A nanobody against an AsnC/Lrp ligand binding domain

The target, an AsnC/Lrp ligand binding domain-containing transcription regulator from unclassified Theionarchaea, has this sequence: MIKVFVILRTDCPDIYECADKATHVPGVIRSVPLYGEGDIMIEMLVKDLRQLKVRNRLLRVNPLVKNTQTFICMDEVKE

The starting nanobody has this sequence: QVQLVESGGGSVQAGGSLRLSCAASGNTKYIKTMGWFRQAPGKEREGVAALNKGDGSTYYADSVKGRFTVSLDNAKNTVYLQMNSLKPEDTALYYCAAISGYTTGYPLLASAYHYWGQGTQVTVSA

Folding the sequences together gives this model.
């Protein structure tokens, strides 16, 4: 499994509601509302990069999600 | 900071019942999820039951469905685990856990939880 963080930039009027909706995407361990530049940080587990692409697409199904930025954790490289 | 204190553990014969309590204190306003976990000797910690405070949704491990019930008293910031029809394999150290400030898609996954209690022992005799 590969751990990734995805920063969602959103227009959500209720950030907690959007963060809750994001947990419906398979593999989302944490969905964390943020102050500052990112609106929601997603901590997610994926099998491979193909699954990451699919999951990122699912995160963007919500039209209030305007952009995503993905970070792959260095620790998953060990496997 | 959130502090969690479990109580209600003890010894009981198979077929019996126990009710565990977990009182939350400190900065409890942003708690989103509370859950119960257990660890038997020589086994990994496993999720037992969880409750989302926002919508009241509950989640149960297959091994306890129909026997255990999780509930919440918002006024007391206390979550309960009613354990009925107890079996010797339910013997374990039971932990309360909480998520504050975020949510999870996996409410029975221990790594999703930030705050943990000290645990209360449940022993079920044959």
């Amino acid at each position: 499994m590969i751990k990734v963080f995805v920063i969602l930039r959103t227009d959500c009027p209720d950030i907690y509601e959007c963060a809750d909706k994001a947990t419906h995407v398979p593999g989302v361990i944490r969905s964390v509302p943020l102050y500052g530049e990112g609106d929601i940080m997603i901590e997610m587990l994926v099998k491979d990069l193909r699954q990451l692409k699919v999951r990122n697409r699912l995160l963007r199904v919500n039209p209030l999600v305007k952009n995503t930025q993905t970070f792959i954790c260095m620790d998953e490289v060990k496997e | 900071q959130v502090q969690l204190v479990e109580s209600g553990g003890g010894s009981v014969q198979a077929g019996g019942s126990l009710r565990l309590s977990c009182a939350a204190s400190g900065n409890t306003k942003y708690i989103k999820t509370m859950g119960w976990f257990r660890q038997a000797p020589g086994k990994e910690r496993e999720g037992v039951a969880a409750l989302n405070k926002g919508d009241g949704s509950t989640y149960y491990a297959d091994s306890v469905k129909g026997r255990f019930t999780v509930s919440l008293d918002n006024a007391k910031n206390t979550v309960y685990l009613q354990m009925n029809s107890l079996k010797p394999e339910d013997t374990a150290l039971y932990y309360c856990a909480a998520i504050s400030g975020y949510t999870t898609g996996y409410p029975l996954l221990a790594s999703a939880y930030h705050y943990w209690g000290q645990g209360t022992q449940v022993t079920v005799s044959a």

The site on the target combines a helix (Y16, E17, A19, D20, T23, H24), strand residues (I29 through P33, and L45) and loop residues (D14, V25, G27, V28). Numbering runs sequentially along each chain, without an antibody scheme. All structures and outcomes here are computed, not measured.

Every mutation is in the nanobody, and each mutant is compared with the template, the best design so far. The first template is the starting nanobody, which the model cannot place reliably on the target.

What do S100N and G105N do in CDR3?

Prediction: Binding is reduced. Both add amides capable of hydrogen bonding, but neither design has a dependable pose, so contacts cannot explain the difference.

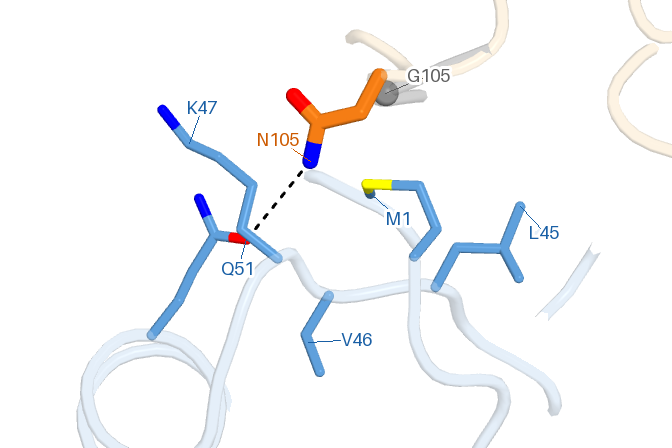
G105N near target L45, V46 and K47, with the old binder overlaid on the new pose; old side chains are gray, new ones orange and target residues blue. These views use one predicted model apiece and draw its polar contacts as dashes; the discussion ignores those that don't recur across predictions.

What if G101L and G105H replace two CDR3 glycines?

Prediction: The calculation disfavors the pair. The loop gains bulk and probably loses flexibility, but its placement remains uncertain.

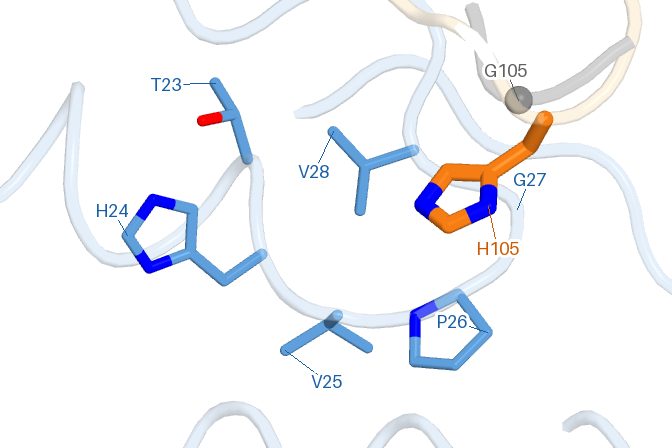
G105H near target T23 through V28, with the old binder overlaid on the new pose.

How does G105N fare with A112L, farther along CDR3?

Prediction: Affinity is predicted to be lower. An amide and a larger hydrophobic side chain still leave no trustworthy interface to interpret.

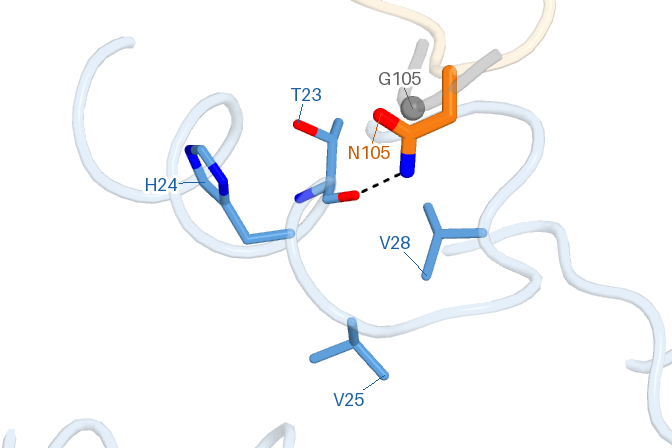
G105N with target T23, H24, V25 and V28.

And G105N with its neighbor T104R?

Prediction: The modelled interaction gets stronger, and this mutant becomes the template. A defined pose appears. R104 forms a salt bridge with target D20, and both lies against and hydrogen-bonds to target T23 and H24. N105 hydrogen-bonds to the target backbone at T23, V25 and V28. The long cationic arginine and the short amide seem to suit adjoining surfaces, though this mutant cannot separate their contributions.

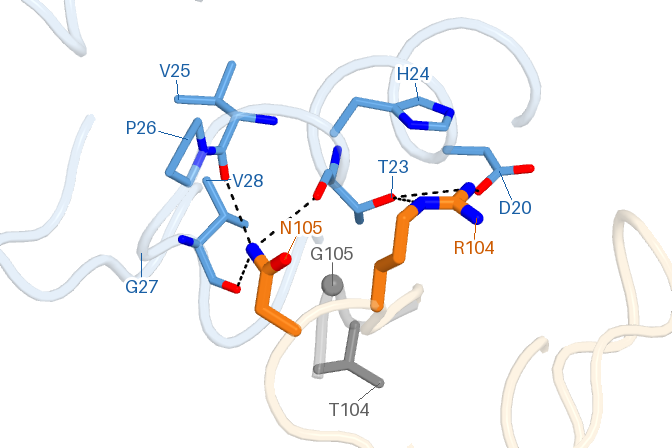
T104R and G105N with target D20, T23, H24 and V28.

What follows from R104G, N105G and A112G?

Prediction: Predicted affinity is much lower, and the pose becomes unreliable. Glycines cannot supply the side-chain bonds of R104 and N105, which probably matters more than losing A112's faint contact with target I29 and R30.

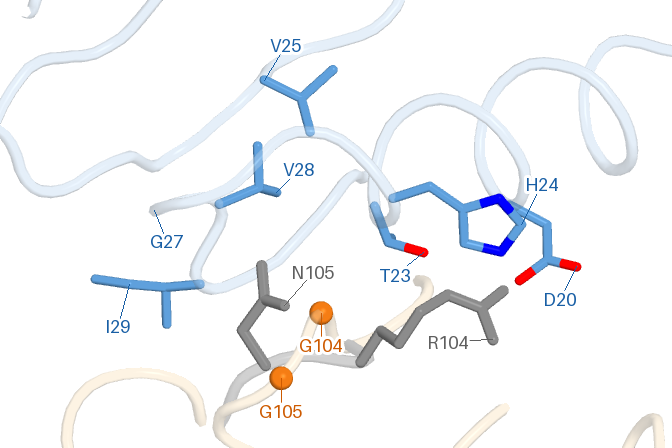
R104G and N105G with target D20, T23, H24 and V28.

What about I99F, S100N and A112L, all in CDR3?

Prediction: The calculation favors this mutant, and all three mutations enter the template. L112 packs against target I29 and R30, which alanine only grazed. F99 gains a light contact with target R30, while N100, like serine, just brushes target V32 and P33. Elsewhere, nanobody Y30 gains a hydrogen bond to target Y35, N105 loses its bond to target T23, and Y106 leaves target G27. Leucine's added nonpolar surface is a plausible reason for the gain, but is not tested alone.

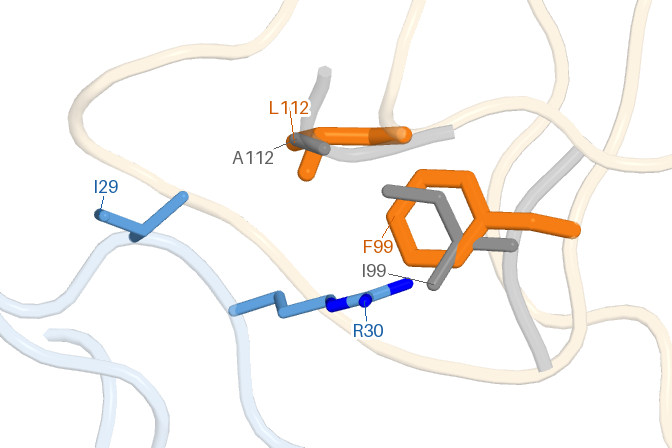
A112L and I99F with target I29 and R30.

How do N100L, R104S and N105D compare?

Prediction: They are predicted to weaken binding greatly, and no credible pose remains. Serine lacks arginine's reach along the target helix. Aspartate cannot donate a side-chain hydrogen bond, as N105 likely does to the backbone of target V28. Either could matter, as could the leucine.

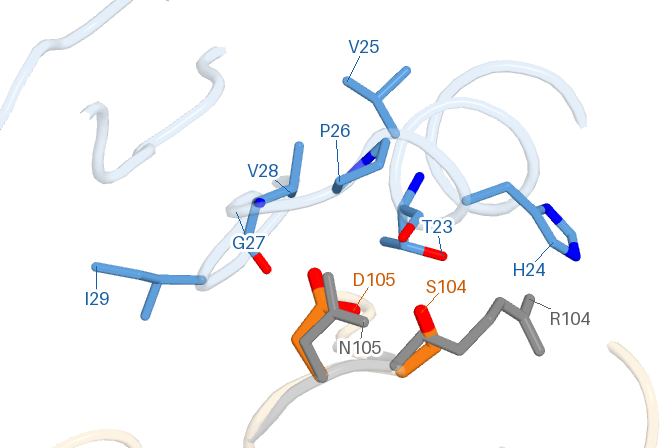
R104S and N105D near target T23, H24 and V28, with the mutant overlaid on the earlier pose.

Turning to CDR2, what does G54Y do?

Prediction: Predicted binding is improved, and Y54 joins the template. Glycine made only slight contact with target D20. Tyrosine packs against target Y16, E17 and D20 and hydrogen-bonds to target D14. This lone mutation suggests that the helix has room for a broad ring with a polar tip.

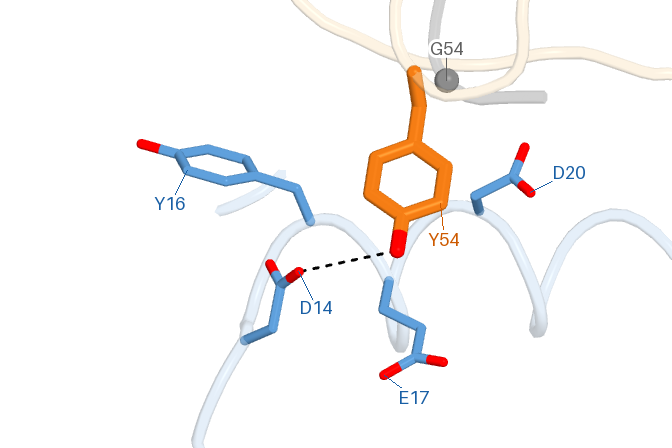
G54Y with target D14, Y16, E17 and D20.

Back in CDR3, what is the effect of G101A with Y102I?

Prediction: The modelled interaction gets much weaker, and the placement is uncertain. In the template, Y102 rests on target Y16, A19, D20 and P33, and its backbone hydrogen-bonds to that of target S31. Branched isoleucine may fit poorly where a flat ring spans helix and strand. Alanine also adds bulk where G101 skims target S31 and V32.

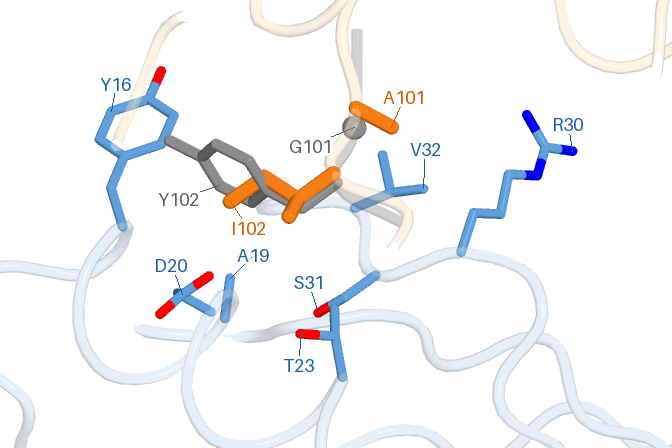
Y102I and G101A with target Y16, A19, D20, S31 and V32.

What does R104I do by itself?

Prediction: Predicted affinity is far lower, with no reliable pose. Isoleucine offers nonpolar surface but cannot reproduce arginine's salt bridge to target D20 or its hydrogen bonds to target T23 and H24. This mutant isolates position 104, and suggests that hydrophobicity alone is insufficient there.

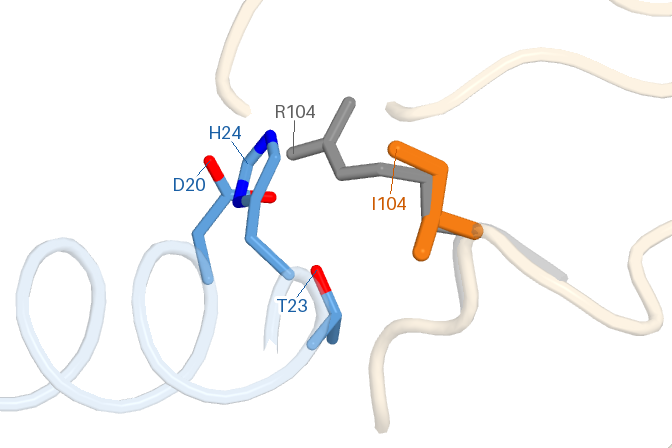
R104I with target D20, T23 and H24.

And G101A combined with R104G?

Prediction: The pair is strongly disfavored by the calculation. The model no longer settles on a pose. Removing the arginine from the target helix could account for this, so we learn little about A101.

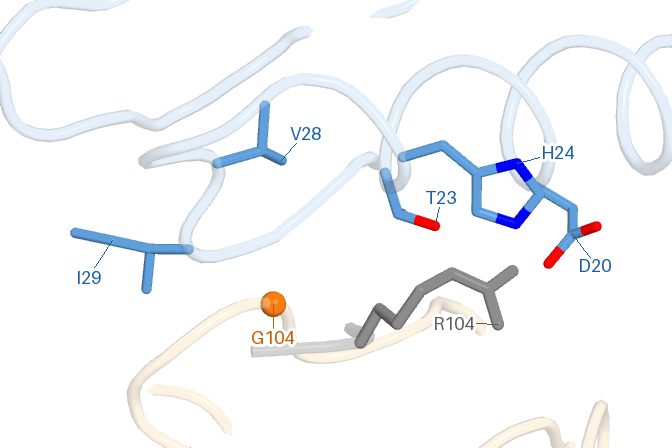
R104G with target D20, T23 and H24.

What happens with Y54N, N100F and G101A?

Prediction: Predicted binding is greatly reduced, although the pose stays defined. N54 contacts and hydrogen-bonds to target D20, but gives up tyrosine's contacts with target D14, Y16 and E17. F100 finds no consistent partner, and A101 presses against target V32. N105 regains its bond to target T23, and Y106 packs against target V28. These additions apparently do not compensate, though the cost cannot be assigned to one mutation.

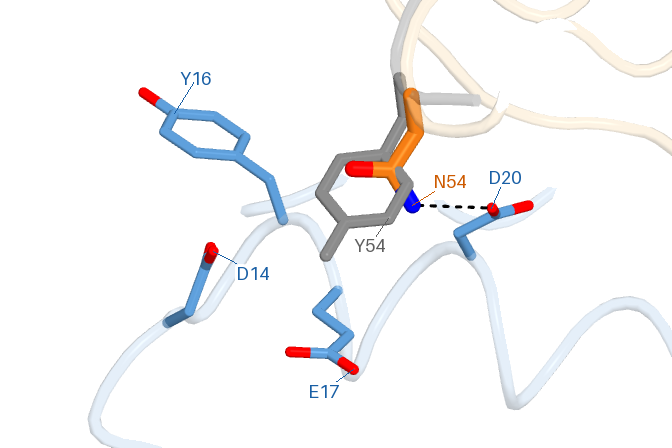
Y54N with target D14, Y16, E17 and D20.

Suppose we pair Y54N with R104P?

Prediction: The modelled interaction is much weaker, and the pose is no longer dependable. Both the ring and the arginine that lay against the target helix are gone, and proline may also distort CDR3.

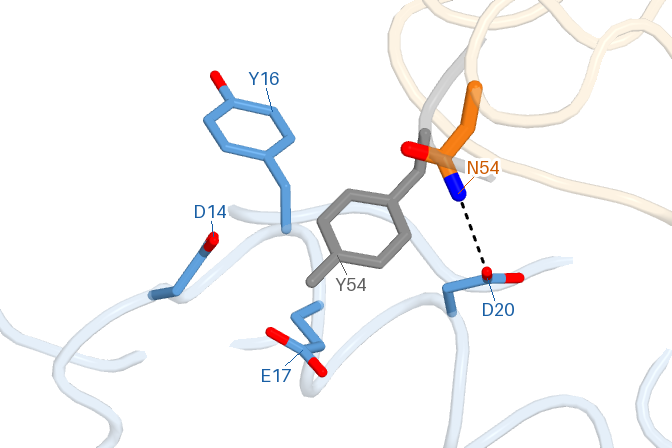
Y54N in the R104P mutant, with target D14, Y16, E17 and D20.

What about Y102N alone?

Prediction: This single mutation is predicted to weaken binding sharply, leaving the placement in doubt. Asparagine could in principle keep the backbone bond to target S31, but is too small to cover target Y16, A19, D20 and P33. We can infer that the ring's packing matters.

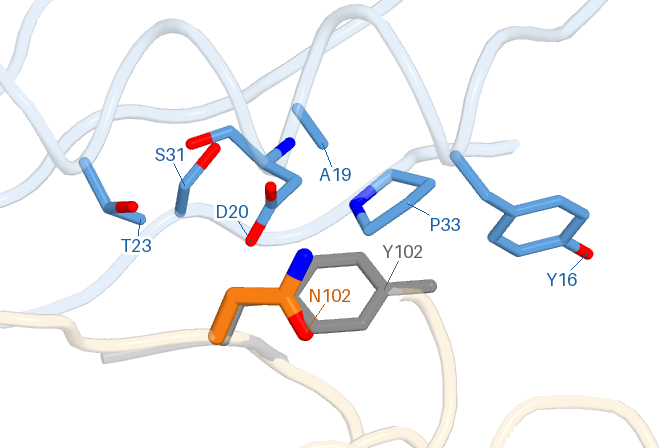
Y102N with target Y16, A19, D20, S31 and P33.

Where do N100G and T103Q take us?

Prediction: Affinity is computed to be far lower, with no convincing pose. T103 hydrogen-bonds to the backbone of target I29, and the longer glutamine may misplace its polar group. Glycine at 100 could also loosen the loop.

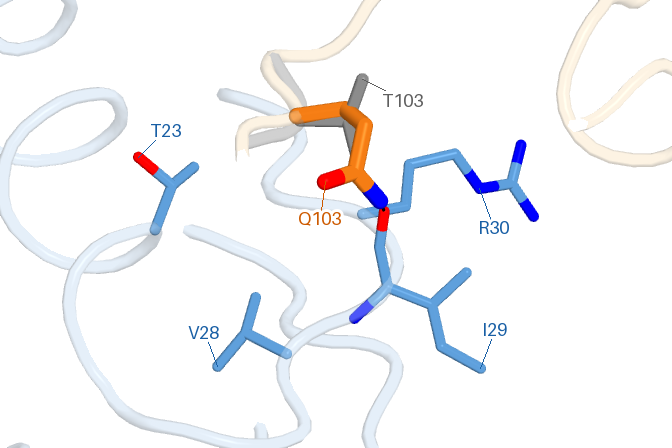
T103Q with target T23, V28, I29 and R30.

How does the calculation treat G101S with L112G?

Prediction: It disfavors them heavily, though a defined pose persists. S101 packs against target R30 and V32, whereas G112 loses leucine's packing on target I29 and only grazes R30. N105 gains a bond to target T23 and Y106 contacts target G27 and V28, but Y54 loses its bond to target D14. Lost hydrophobic cover or a shifted loop could be responsible.

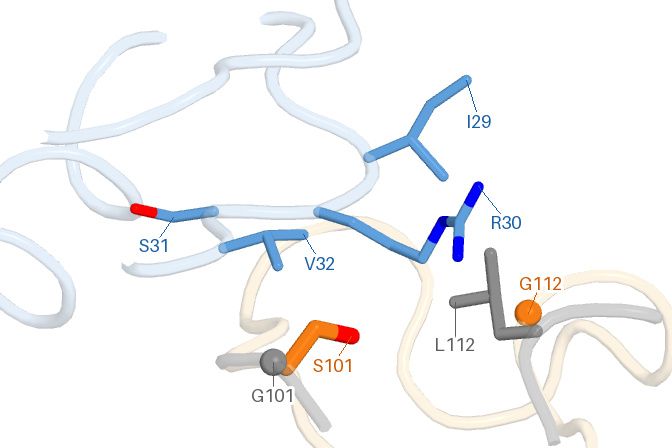
G101S and L112G with target I29, R30, S31 and V32.

What if we make Y102A and Y106F?

Prediction: Predicted binding falls steeply, and the pose is unresolved. Phenylalanine retains the ring that Y106 lays against target I29, while alanine removes the one bridging the target helix and strand. Given Y102N, position 102 is the likelier cause.

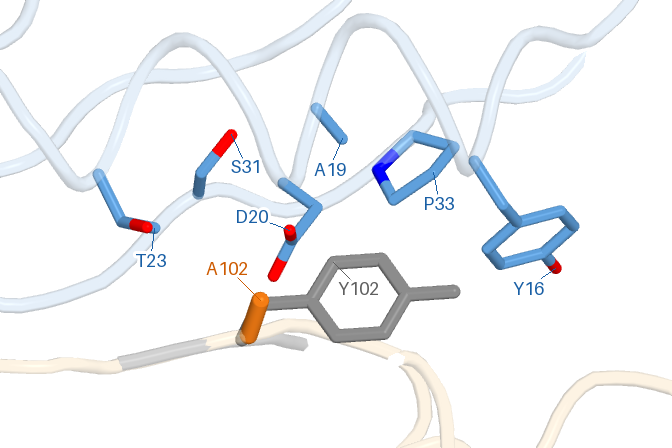
Y102A with target Y16, A19, D20, S31 and P33.

Now, what of Y54N, N100F and T103L?

Prediction: Predicted affinity is much lower, and the nanobody cannot be placed reliably. Besides the loss of the Y54 ring, leucine has no hydroxyl to bond with the backbone of target I29. The individual effects remain entangled.

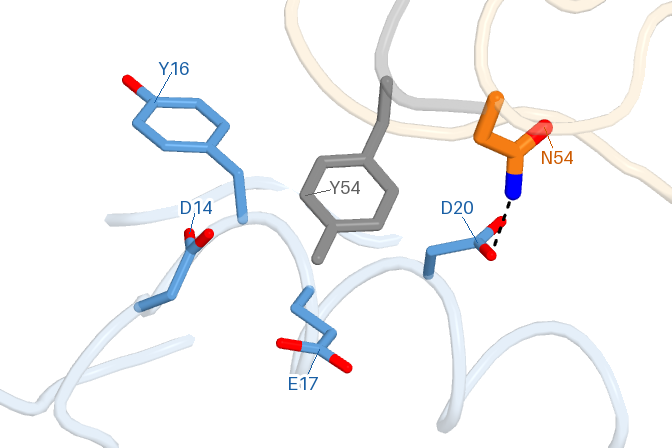
Y54N in the N100F and T103L mutant, with target D14, Y16, E17 and D20.

What does D55S do in CDR2?

Prediction: It is predicted to strengthen binding, and is carried forward. D55 puts a negative charge close to target D20, whereas neutral serine just touches that residue. Relief of repulsion is the likely explanation. R104 loses its salt bridge to target D20 and its hydrogen bond to target T23, so those bonds appear dispensable here, even though every replacement of the arginine is disfavored.

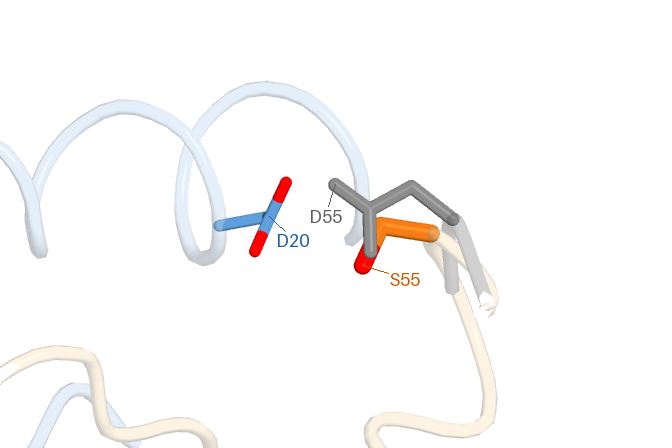
D55S with target D20.

This mutant is the best design overall, with a confident modelled interface and far better predicted binding than the start. It carries G54Y, D55S, I99F, S100N, T104R, G105N and A112L.

Its sequence is: QVQLVESGGGSVQAGGSLRLSCAASGNTKYIKTMGWFRQAPGKEREGVAALNKYSGSTYYADSVKGRFTVSLDNAKNTVYLQMNSLKPEDTALYYCAAFNGYTRNYPLLASLYHYWGQGTQVTVSA

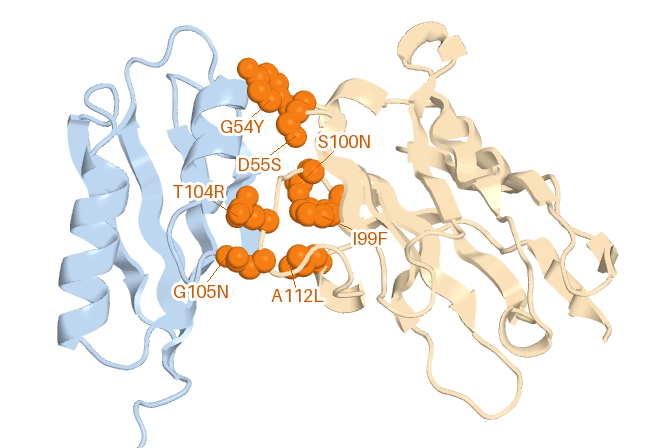
The final complex, with the target pale blue, the nanobody pale orange and side chains differing from the start as orange spheres.

What, then, does this target want from a binder? Along its helix, the predictions favor tyrosine at nanobody position 102, reaching across to the target strand, and tyrosine at 54, extending to target D14. They favor arginine at 104, lying against target T23 and H24 and hydrogen-bonding to H24, and a small neutral residue at 55 beside target D20. Single mutations support each of these choices. Nanobody K32 adds packing on target Y16, and N52 a hydrogen bond to target D20.

Along the target strand and adjoining loop, the evidence comes from combined mutations and is less certain. The favored design uses short polar side chains, T103 and N105, to bond with the backbone of target I29 and V28, while Y106 and L112 cover target I29. The predictions argue against a negative charge beside target D20, against giving up the rings at 54 and 102 or the arginine at 104, and, more tentatively, against any side chain in place of G101.